User: The target is desulfoferrodoxin from Nitrospinota, and the binder is a 70-residue miniprotein.
Target sequence: MARGLLATAGLLVLNPLKNAFAENYAASKAEPDLLARINRAKDPGTLRGLEVGHAPQIKSPDAVKAGEPFEVEVAVGQKLHEMIPTHYIDWIDLYAGEIFLTKMVLTPNLTQPVFKTMLVLRESAALRAVEHCNIHGLWEGTKRIEVV
Starting binder sequence: MSEELRRAQYEHREFLLEVFAKQGLEVGPYDPDNPDGPDGQDPPIASVPFTPEEQATLREKMERIQRLLQ

The two are predicted to dock like this:
């Protein structure tokens, strides 16, 4: 981790787990900062432009019981993104808060940018789906799930 | 993700942007305050013609990415 990213007196290096999310997406020296920036829909309730095909959509219950498995579907995007070698989604990550859960690696022509998985939560969390488009970079969508 | 995989993805994207630019297609950074602006809709990149040499380069770059994913 570059010290410049953690510019104040070590306070930004207080929790390695909290920093894992940022480190997973940090650009290498050969990668431009544009690909490291995470894009988000301005208004998730009303998607426009590039947001329609890129903002990840999370389908799940709004509330779940602690310790009880539930299904989550993640799709990129509201209109499924094309999957051709010149323009495709190469992977989708899923997090609960800052905790990495799973990654789907995609193959152009042969896979679609959507998956389902079973999750268990013991406390309320924001699910965070992050996808990478080979042309349009990183995009995040979120959904809060309450544990009752 | 390995640093080599990220570099391969970067090089693949840079190659594609060069091909798109020859066809007058410009890709810029996304602006959340203007999602309908010049960069606010998907360009018609699925219709961009590739020369046989460009197709061979595309295959090489895709194969490298696939090897690095294994």
């Amino acid at each position: 981790m570059a010290r410049g990213l953690l510019a104040t007196a070590g306070l930004l290096v207080l929790n390695p787990l909290k920093n894992a999310f940022a480190e997973n997406y940090a650009a290498s020296k050969a990668e431009p900062d544009l690909l490291a920036r995470i894009n988000r829909a301005k208004d998730p309730g009303t998607l426009r432009g590039l947001e329609v095909g890129h903002a990840p959509q999370i389908k799940s219950p709004d509330a779940v019981k602690a310790g009880e498995p539930f299904e989550v579907e993640v799709a990129v995007g509201q209109k499924l993104h094309e999957m051709i070698p010149t323009h495709y989604i190469d992977w989708i990550d899923l997090y609960a808060g800052e905790i990495f859960l799973t990654k789907m690696v995609l193959t152009p022509n042969l896979t679609q940018p959507v998956f389902k998985t079973m999750l268990v939560l013991r406390e309320s969390a924001a699910l965070r789906a992050v996808e990478h488009c080979n042309i349009h970079g990183l995009w995040e969508g979120t959904k809060r799930i309450e544990v009752v | 993700m390995s640093e080599e995989l990220r570099r391969a993805q970067y090089e693949h994207r840079e190659f594609l942007l060069e091909v798109f630019a020859k066809q007058g297609l410009e890709v810029g950074p996304y602006d959340p305050d203007n999602p309908d602006g010049p960069d606010g809709q998907d360009p018609p990149i699925a219709s961009v013609p590739f020369t046989p040499e460009e197709q061979a380069t595309l295959r090489e770059k895709m194969e490298r990415i696939q090897r690095l994913l294994q």
The structures and the outcomes discussed here all come from computation; no assay has measured binding. Take the parent sequence to mean the best design so far. What does the H12E/L69W mutant do, with one substitution in helix 1 and one in helix 2?

Advisor: H12E/L69W is predicted to be harmful, so the parent sequence stays unchanged. In the parent, the binder's H12 packs against the target's N134, and E12 all but loses that contact. W69 gives up V105 but gains packing on the target's I38, W91, V130 and L138, plus hydrogen bonds to D93 and Y95. Meanwhile the binder shifts, L16 loses T86, and Y30 loses both its packing on E51 and its hydrogen bond to it. The new tryptophan contacts may not repay those losses, but the pair cannot be separated here.

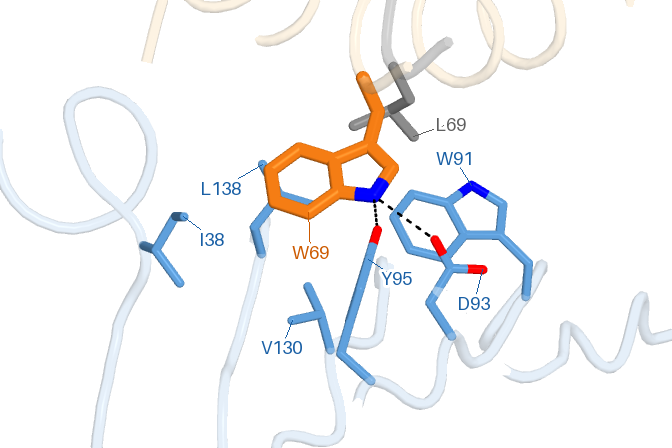
Close-up of L69W, with the old side chain in gray, the new one in orange, and the target's I38, W91, D93, Y95, V130 and L138 in blue. Throughout, dashed lines are the polar contacts of just the one model drawn; the discussion ignores those that don't recur across predictions.

User: Next is R6K, a single substitution near the start of helix 1. It keeps the positive charge. What happens?

Advisor: It is computed to be strongly unfavorable, and R6 stays. In the parent sequence, R6 makes only slight contact with the target's E31. With K6, the model no longer settles on a reliable placement of the binder, so there are no new contacts to compare. The charge is the same and the old contact was small, so the contacts don't explain so large a loss.

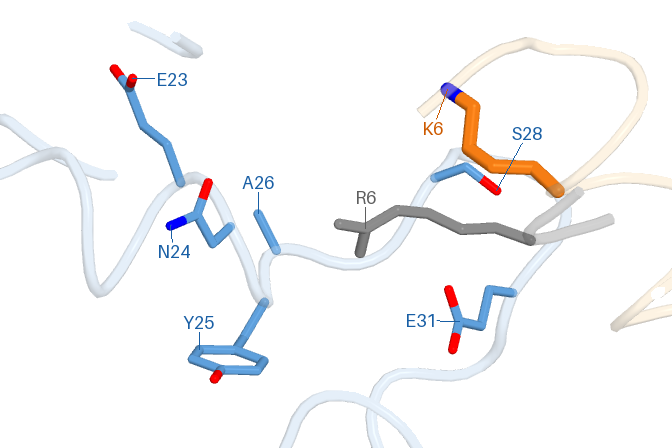
Close-up of R6K laid onto the parent's pose, with the target's E23, N24, Y25, A26, S28 and E31.

User: What about M1V/Q9I, which puts a beta-branched residue at the first position and another in helix 1?

Advisor: This mutant is predicted to be very harmful, and neither substitution is kept. The binder's M1 packs on the target's W91, while Q9 lightly touches D90, W91 and H132. Once both are changed, the prediction gives no dependable arrangement of the complex. Valine is smaller than methionine and may cover W91 less well, but the result doesn't show which substitution does the damage.

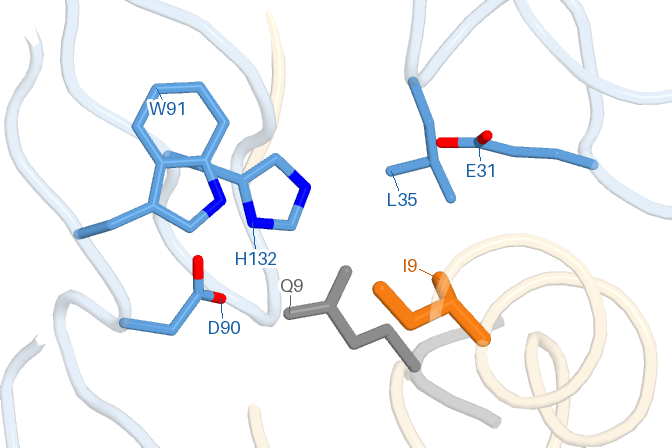
Close-up of Q9I laid onto the parent's pose, with the target's E31, L35, D90, W91 and H132.

User: Then try Q9N alone, which keeps the side-chain amide but shortens it by one carbon.

Advisor: Q9N is computed to be highly unfavorable, so Q9 remains. The parent's glutamine has only light contact with the target's D90, W91 and H132. The model cannot place the N9 mutant with confidence, which leaves no new contacts to read. Such a small change in a lightly used side chain doesn't obviously account for the size of the effect.

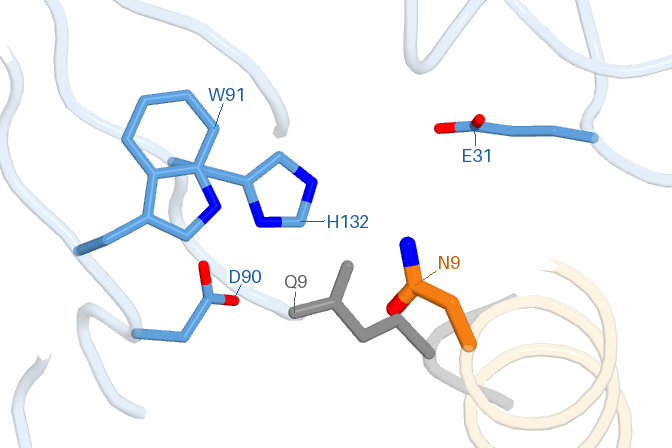
Close-up of Q9N laid onto the parent's pose, with the target's E31, D90, W91 and H132.

User: Consider E18S/D42E. E18 is in helix 1, and D42 is in the loop between the helices.

Advisor: The double mutant is predicted to be helpful, and both substitutions enter the parent sequence. Position 18 has no lasting contact with the target before or after. At position 42, the aspartate only grazes the target's L50, H54, H87 and H136, whereas E42 packs on L50. Glutamate has the same charge and a longer side chain, which may be why it reaches L50 better. Still, the two were changed together, so the gain can't be assigned to D42E alone.

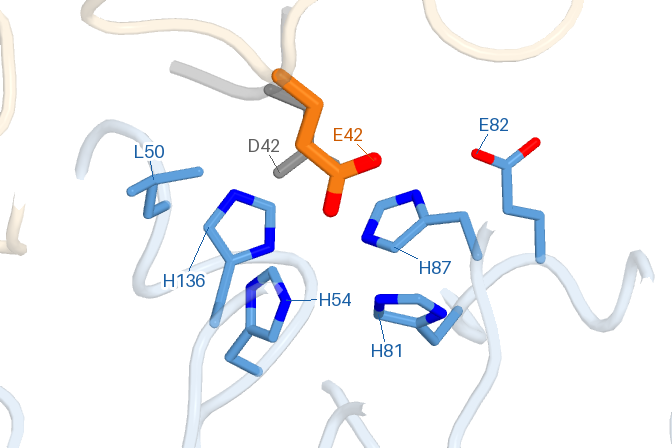
Close-up of D42E, with the target's L50, H54, H81, E82, H87 and H136.

User: On that new parent, what does I45V/M62S do? It trims a loop residue and swaps a nonpolar helix 2 residue for a small polar one.

Advisor: It is predicted to be severely harmful, and the parent sequence keeps I45 and M62. I45 packs on the target's T86, H87 and I135, but V45 has only a faint contact with P85. M62 packs on P85 and P108; S62 loses both, and its backbone hydrogen-bonds to W91 instead. The binder ends up in a different pose. Losing nonpolar bulk at both positions probably weakens the hold on this surface, though their shares are unknown.

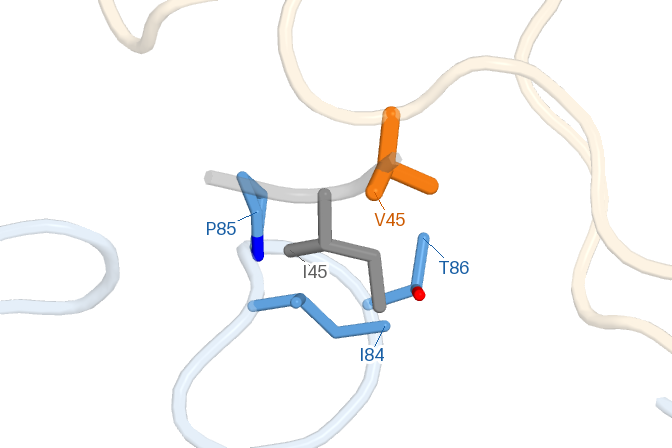
Close-up of I45V, with the old binder laid onto the new pose and the target's I84, P85 and T86.

User: H12 comes up again, this time as H12R alone. Does a positive charge work there?

Advisor: Not in this parent: H12R is computed to be very unfavorable, and H12 stays. The histidine hydrogen-bonds to the target's N134. R12 replaces that with a hydrogen bond to Y88 and a salt bridge with D90, but the whole binder takes up a different pose. The arginine's own contacts look reasonable for its charge, so they don't explain the loss; the change of pose may matter more.

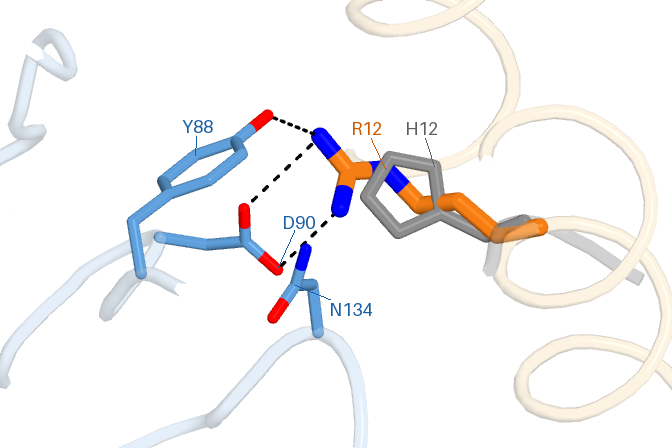
Close-up of H12R, with the old binder laid onto the new pose and the target's Y88, D90 and N134.

User: How does F20Y/V27I fare? One adds a hydroxyl to an aromatic ring at the end of helix 1, and the other enlarges a loop residue.

Advisor: It is predicted to be very harmful, and neither substitution is carried forward. In the parent sequence, F20 and V27 both pack on the target's I135. The mutant yields no trustworthy pose, so what Y20 and I27 would touch is unknown. The hydroxyl may be poorly placed beside a nonpolar isoleucine, but V27I could equally be responsible.

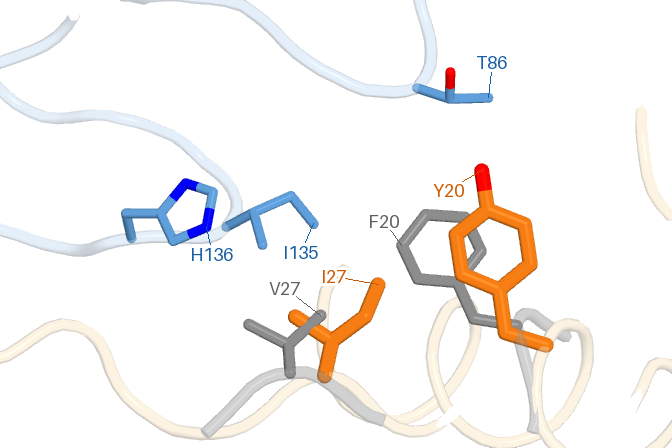
Close-up of F20Y and V27I laid onto the parent's pose, with the target's T86, I135 and H136.

User: And R7Y/L16R, both in helix 1?

Advisor: That mutant is computed to be strongly unfavorable, so R7 and L16 are retained. R7 has no stable contact with the target, while L16 packs on T86 and I135. The model finds no convincing pose for the pair. A charged arginine seems a poor replacement for a leucine that packs on I135, but this test doesn't isolate it from R7Y.

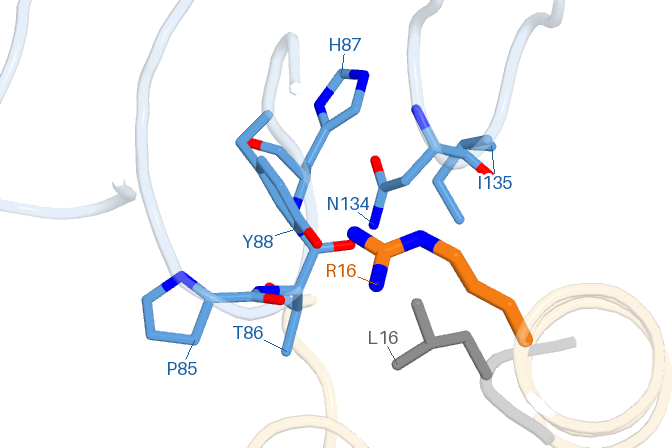
Close-up of L16R laid onto the parent's pose, with the target's P85, T86, H87, Y88, N134 and I135.

User: Position 9 returns in Q9L/P43I, joined by a loop substitution. What is the result?

Advisor: Q9L/P43I is predicted to be helpful, and both changes join the parent sequence. Q9 had a hydrogen bond to the target's D90 and packed on H132. L9 gives up the hydrogen bond, keeps H132 and adds packing on L35 and W91, which M1 now also contacts. P43 had only a slight contact with H136, and I43 has none that lasts. D36 loses its packing on R48. Nonpolar leucine plausibly suits L35 and W91, but P43I may contribute too.

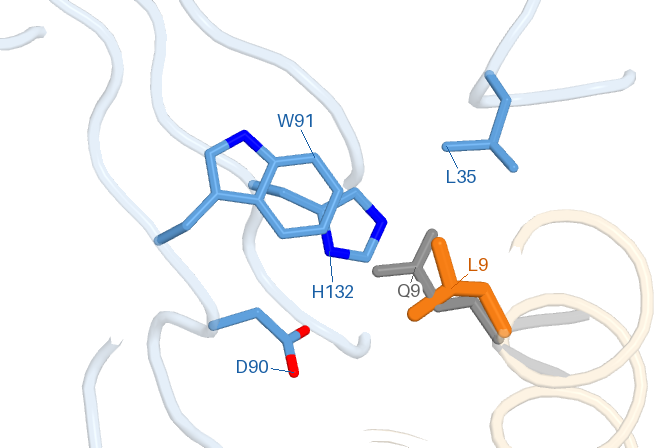
Close-up of Q9L, with the old binder laid onto the new pose and the target's L35, D90, W91 and H132.

User: With that parent, what does F20I/L58I do?

Advisor: It is computed to be highly unfavorable, and F20 and L58 stay. F20 packs on the target's I135 from helix 1, and L58 packs on P85 from helix 2. The mutant can't be positioned reliably, so no replacement contacts can be read. Both new residues are still nonpolar, so greasiness alone isn't enough. Losing the aromatic ring at position 20 may matter, but L58I is not ruled out.

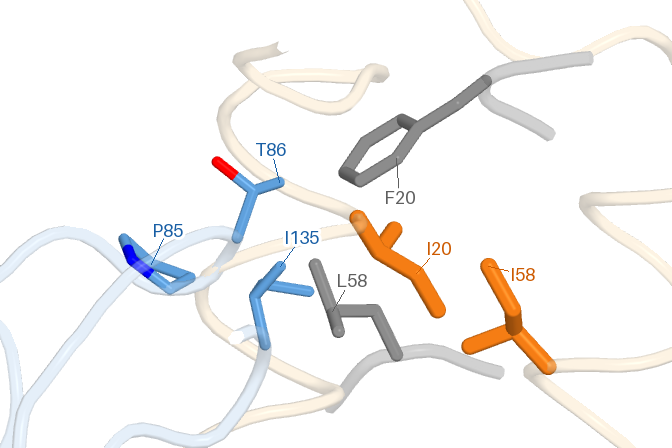
Close-up of F20I and L58I laid onto the parent's pose, with the target's P85, T86 and I135.

User: Now G28A/L69F, a small loop change with an aromatic residue near the end of helix 2.

Advisor: It is predicted to be harmless, with no real gain, so the parent sequence is left alone. F69 packs on the target's W91 and V105, just as L69 does. G28 has marginal contact with E31 and H136, and A28 has nothing steady. The binder shifts a little: P35 gains packing on E51, while L9 loses L35. Phenylalanine is also nonpolar, which probably lets it stand in for leucine here.

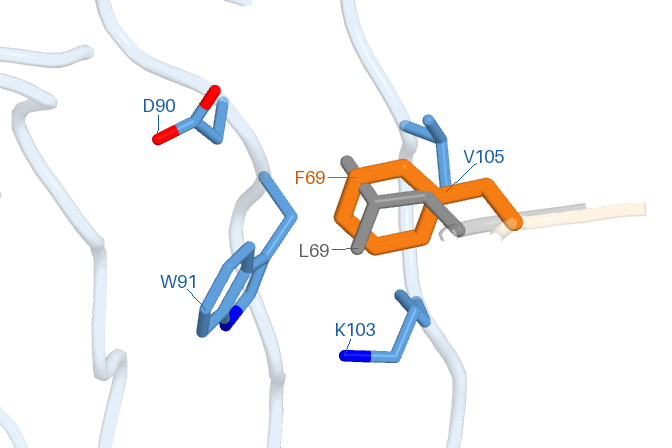
Close-up of L69F, with the target's D90, W91, K103 and V105.

User: What happens with E26F/Y30N, two substitutions in the loop after helix 1?

Advisor: The mutant is predicted to be very harmful, and neither change is kept. Position 26 has no lasting target contact with either residue. Y30, however, packs on the target's N39, L50, E51 and W139 and hydrogen-bonds to E51; N30 retains only a weak touch on L50. The shifted binder also loses the H12 hydrogen bond to N134, the D33 salt bridge with K42 and P35's packing on R48. Asparagine has no aromatic ring to cover that patch, a likely part of the problem, though E26F may add to it.

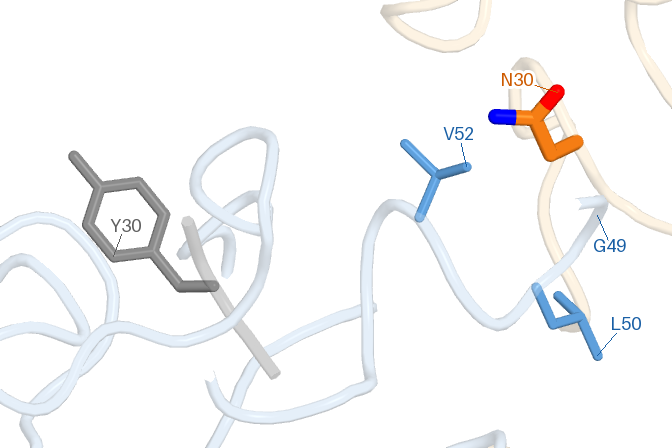
Close-up of Y30N, with the old binder laid onto the new pose and the target's G49, L50 and V52.

User: Test L16R by itself, then, without R7Y.

Advisor: L16R alone is computed to be just as plainly unfavorable, with a very large loss, and L16 stays. The leucine packs on the target's T86 and I135, and the model again has no confidence in where the arginine mutant sits. So this substitution is enough to cause the failure without R7Y. The likely reason is that a charged side chain is a poor match for I135.

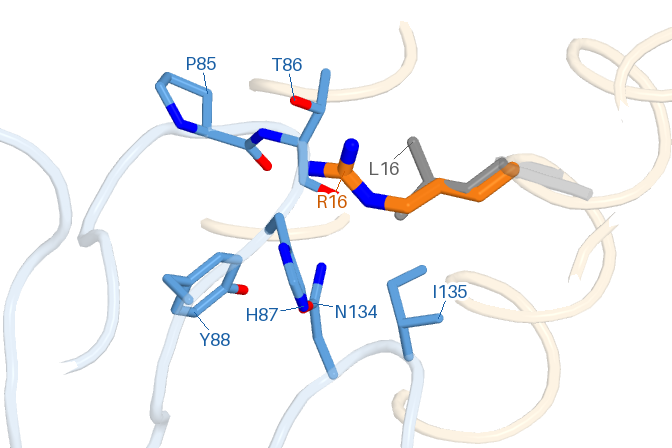
Close-up of L16R alone laid onto the parent's pose, with the target's P85, T86, H87, Y88, N134 and I135.

User: And D39Y, which replaces a small acidic loop residue with a large aromatic one?

Advisor: D39Y is predicted to be helpful, and Y39 enters the parent sequence. That is not obvious from its own contacts: D39 hydrogen-bonds to the target's H136, while Y39 only brushes L50. Elsewhere, the binder shifts so that G40 forms a backbone-to-backbone hydrogen bond with L50 and E42 packs on L50, while P35 loses its own backbone-to-backbone hydrogen bond there. These trades don't clearly explain the gain.

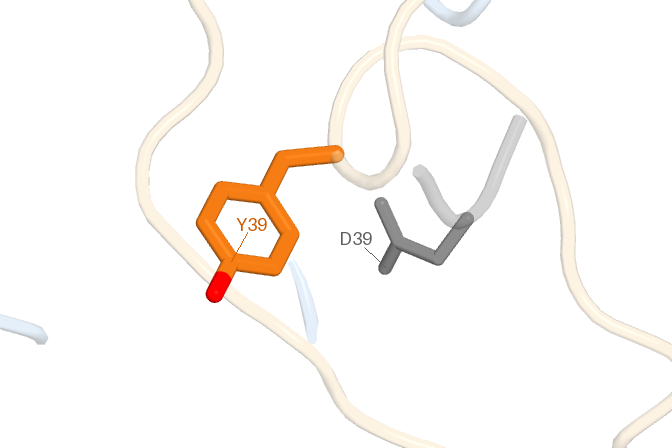
Close-up of D39Y, with the old binder laid onto the new pose and no target residue near enough to be drawn.

User: Position 30 again: what does Y30D do on its own?

Advisor: It is predicted to be severely harmful, so the parent sequence keeps Y30. The tyrosine packs on the target's L50, E51 and W139 and hydrogen-bonds to E51 and to the backbone of R48. D30 loses all of that and keeps only the hydrogen bond from its own backbone to R37. F20 and I45 also lose I135, and E42 loses L50. As with asparagine, the likely fault is a small side chain with no aromatic ring.

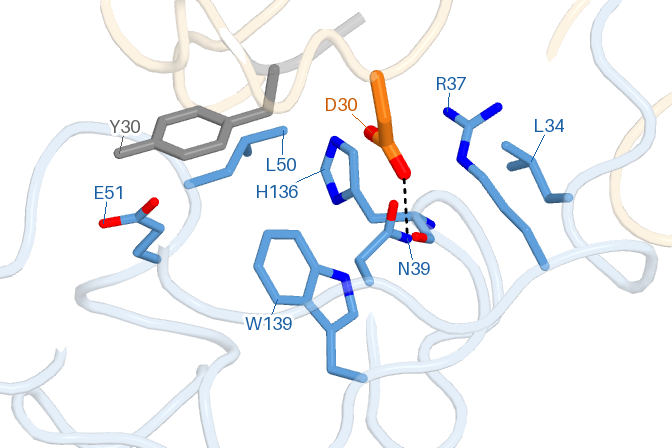
Close-up of Y30D, with the target's L34, R37, N39, L50, E51, H136 and W139.

User: Does another tyrosine, Y10 in helix 1, tolerate leucine? That is Y10L.

Advisor: No, Y10L is computed to be very unfavorable, and Y10 remains. In the parent sequence it packs on the target's K29. The leucine mutant gives no pose worth trusting, so its contacts can't be compared. Leucine lacks the aromatic ring and the hydroxyl, and either could matter beside a lysine, but one packing contact is thin evidence for so large an effect.

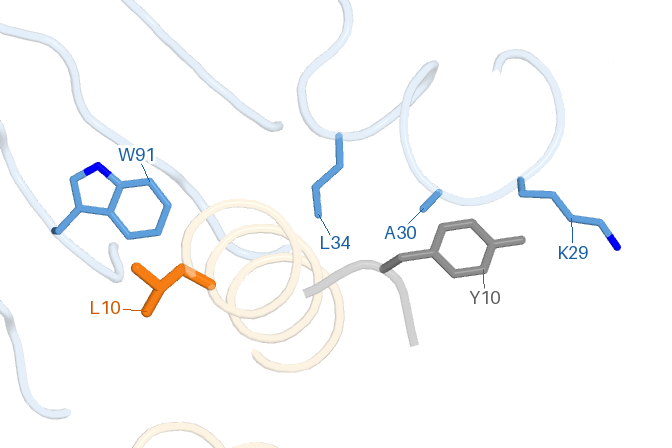
Close-up of Y10L laid onto the parent's pose, with the target's K29, A30, L34 and W91.

User: What does H12R do in the present parent, which now has L9, Y39 and I43?

Advisor: Here H12R is predicted to be harmless, neither better nor worse, and H12 is kept. R12 again swaps the hydrogen bond to the target's N134 for one to Y88 and a salt bridge with D90. This time it also packs on N134, as the histidine does, and the binder shifts without adopting a different pose. Arginine's positive charge suits D90, which may offset what is lost. Which of the newer substitutions makes it tolerable is unknown.

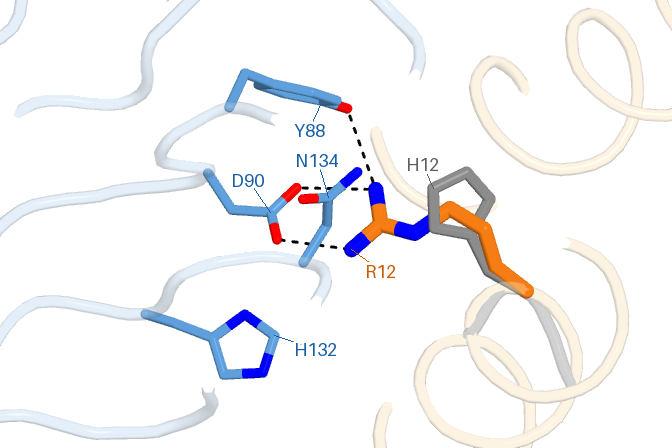
Close-up of H12R in the later parent, with the old binder laid onto the new pose and the target's Y88, D90, H132 and N134.

User: And E26P, a proline in the loop after helix 1?

Advisor: E26P is computed to be strongly unfavorable, and E26 stays. Neither residue has a steady contact with the target, so the harm must be indirect. The binder shifts, E42 loses L50, and I45 loses T86 and I135. Proline restricts the backbone, which may disturb how the loop presents those residues.

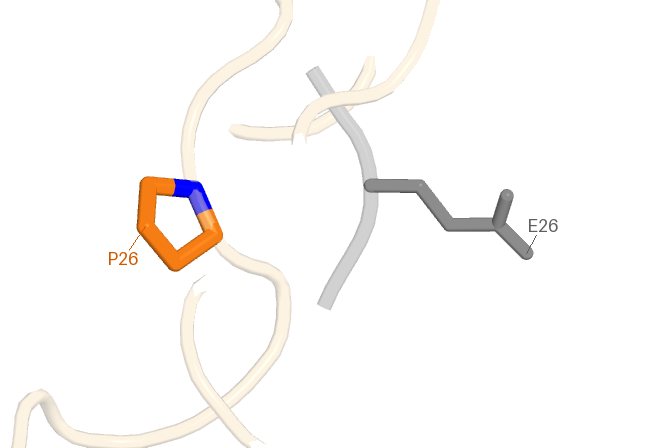
Close-up of E26P, with the old binder laid onto the new pose and no target residue near enough to be drawn.

User: Which design comes out on top, and what does this target want from a binder?

Advisor: The best is the parent sequence as it stood after D39Y, carrying Q9L, E18S, D39Y, D42E and P43I. It is predicted to be far better than the starting design.
Final binder sequence: MSEELRRALYEHREFLLSVFAKQGLEVGPYDPDNPDGPYGQEIPIASVPFTPEEQATLREKMERIQRLLQ

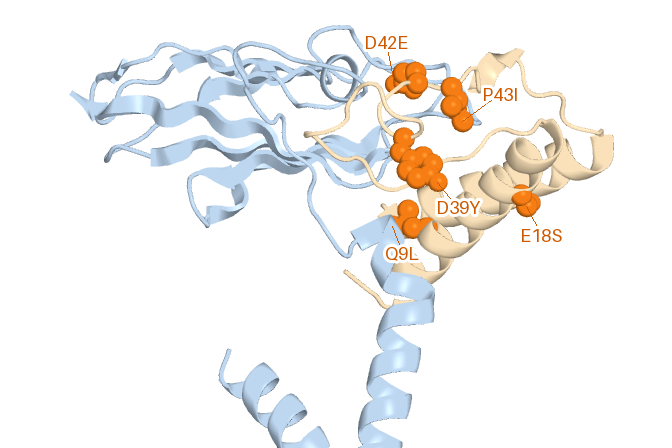
The whole final complex, with the target in pale blue, the binder in pale orange, and the side chains that differ from the start as orange spheres.

The predictions favor a nonpolar core facing the target's T86 and I135. L16 should stay nonpolar, since arginine fails there even alone. F20 and I45 also serve this patch, and the mutants that changed them did badly, though always alongside a second substitution. L58 and M62 extend the nonpolar contact to P85, with the same caveat.

Y30 is the clearest loop anchor: both replacements without an aromatic ring lose its contacts with L50, E51 and W139. Y10 and R6 are also best kept, though their contacts don't fully explain why. Around W91, the predictions favor leucine at position 9, together with P43I, while position 69 accepts leucine or, alongside G28A, phenylalanine.

For charge, D33 and D36 pair with the target's K42 and R48, and E42 reaches L50. At position 12, histidine is the safe choice; arginine can pair with D90, but is tolerated only in the later parent. What to avoid is a charge in the nonpolar core, a small polar residue at position 30, and proline at position 26, where even a residue without target contact can matter.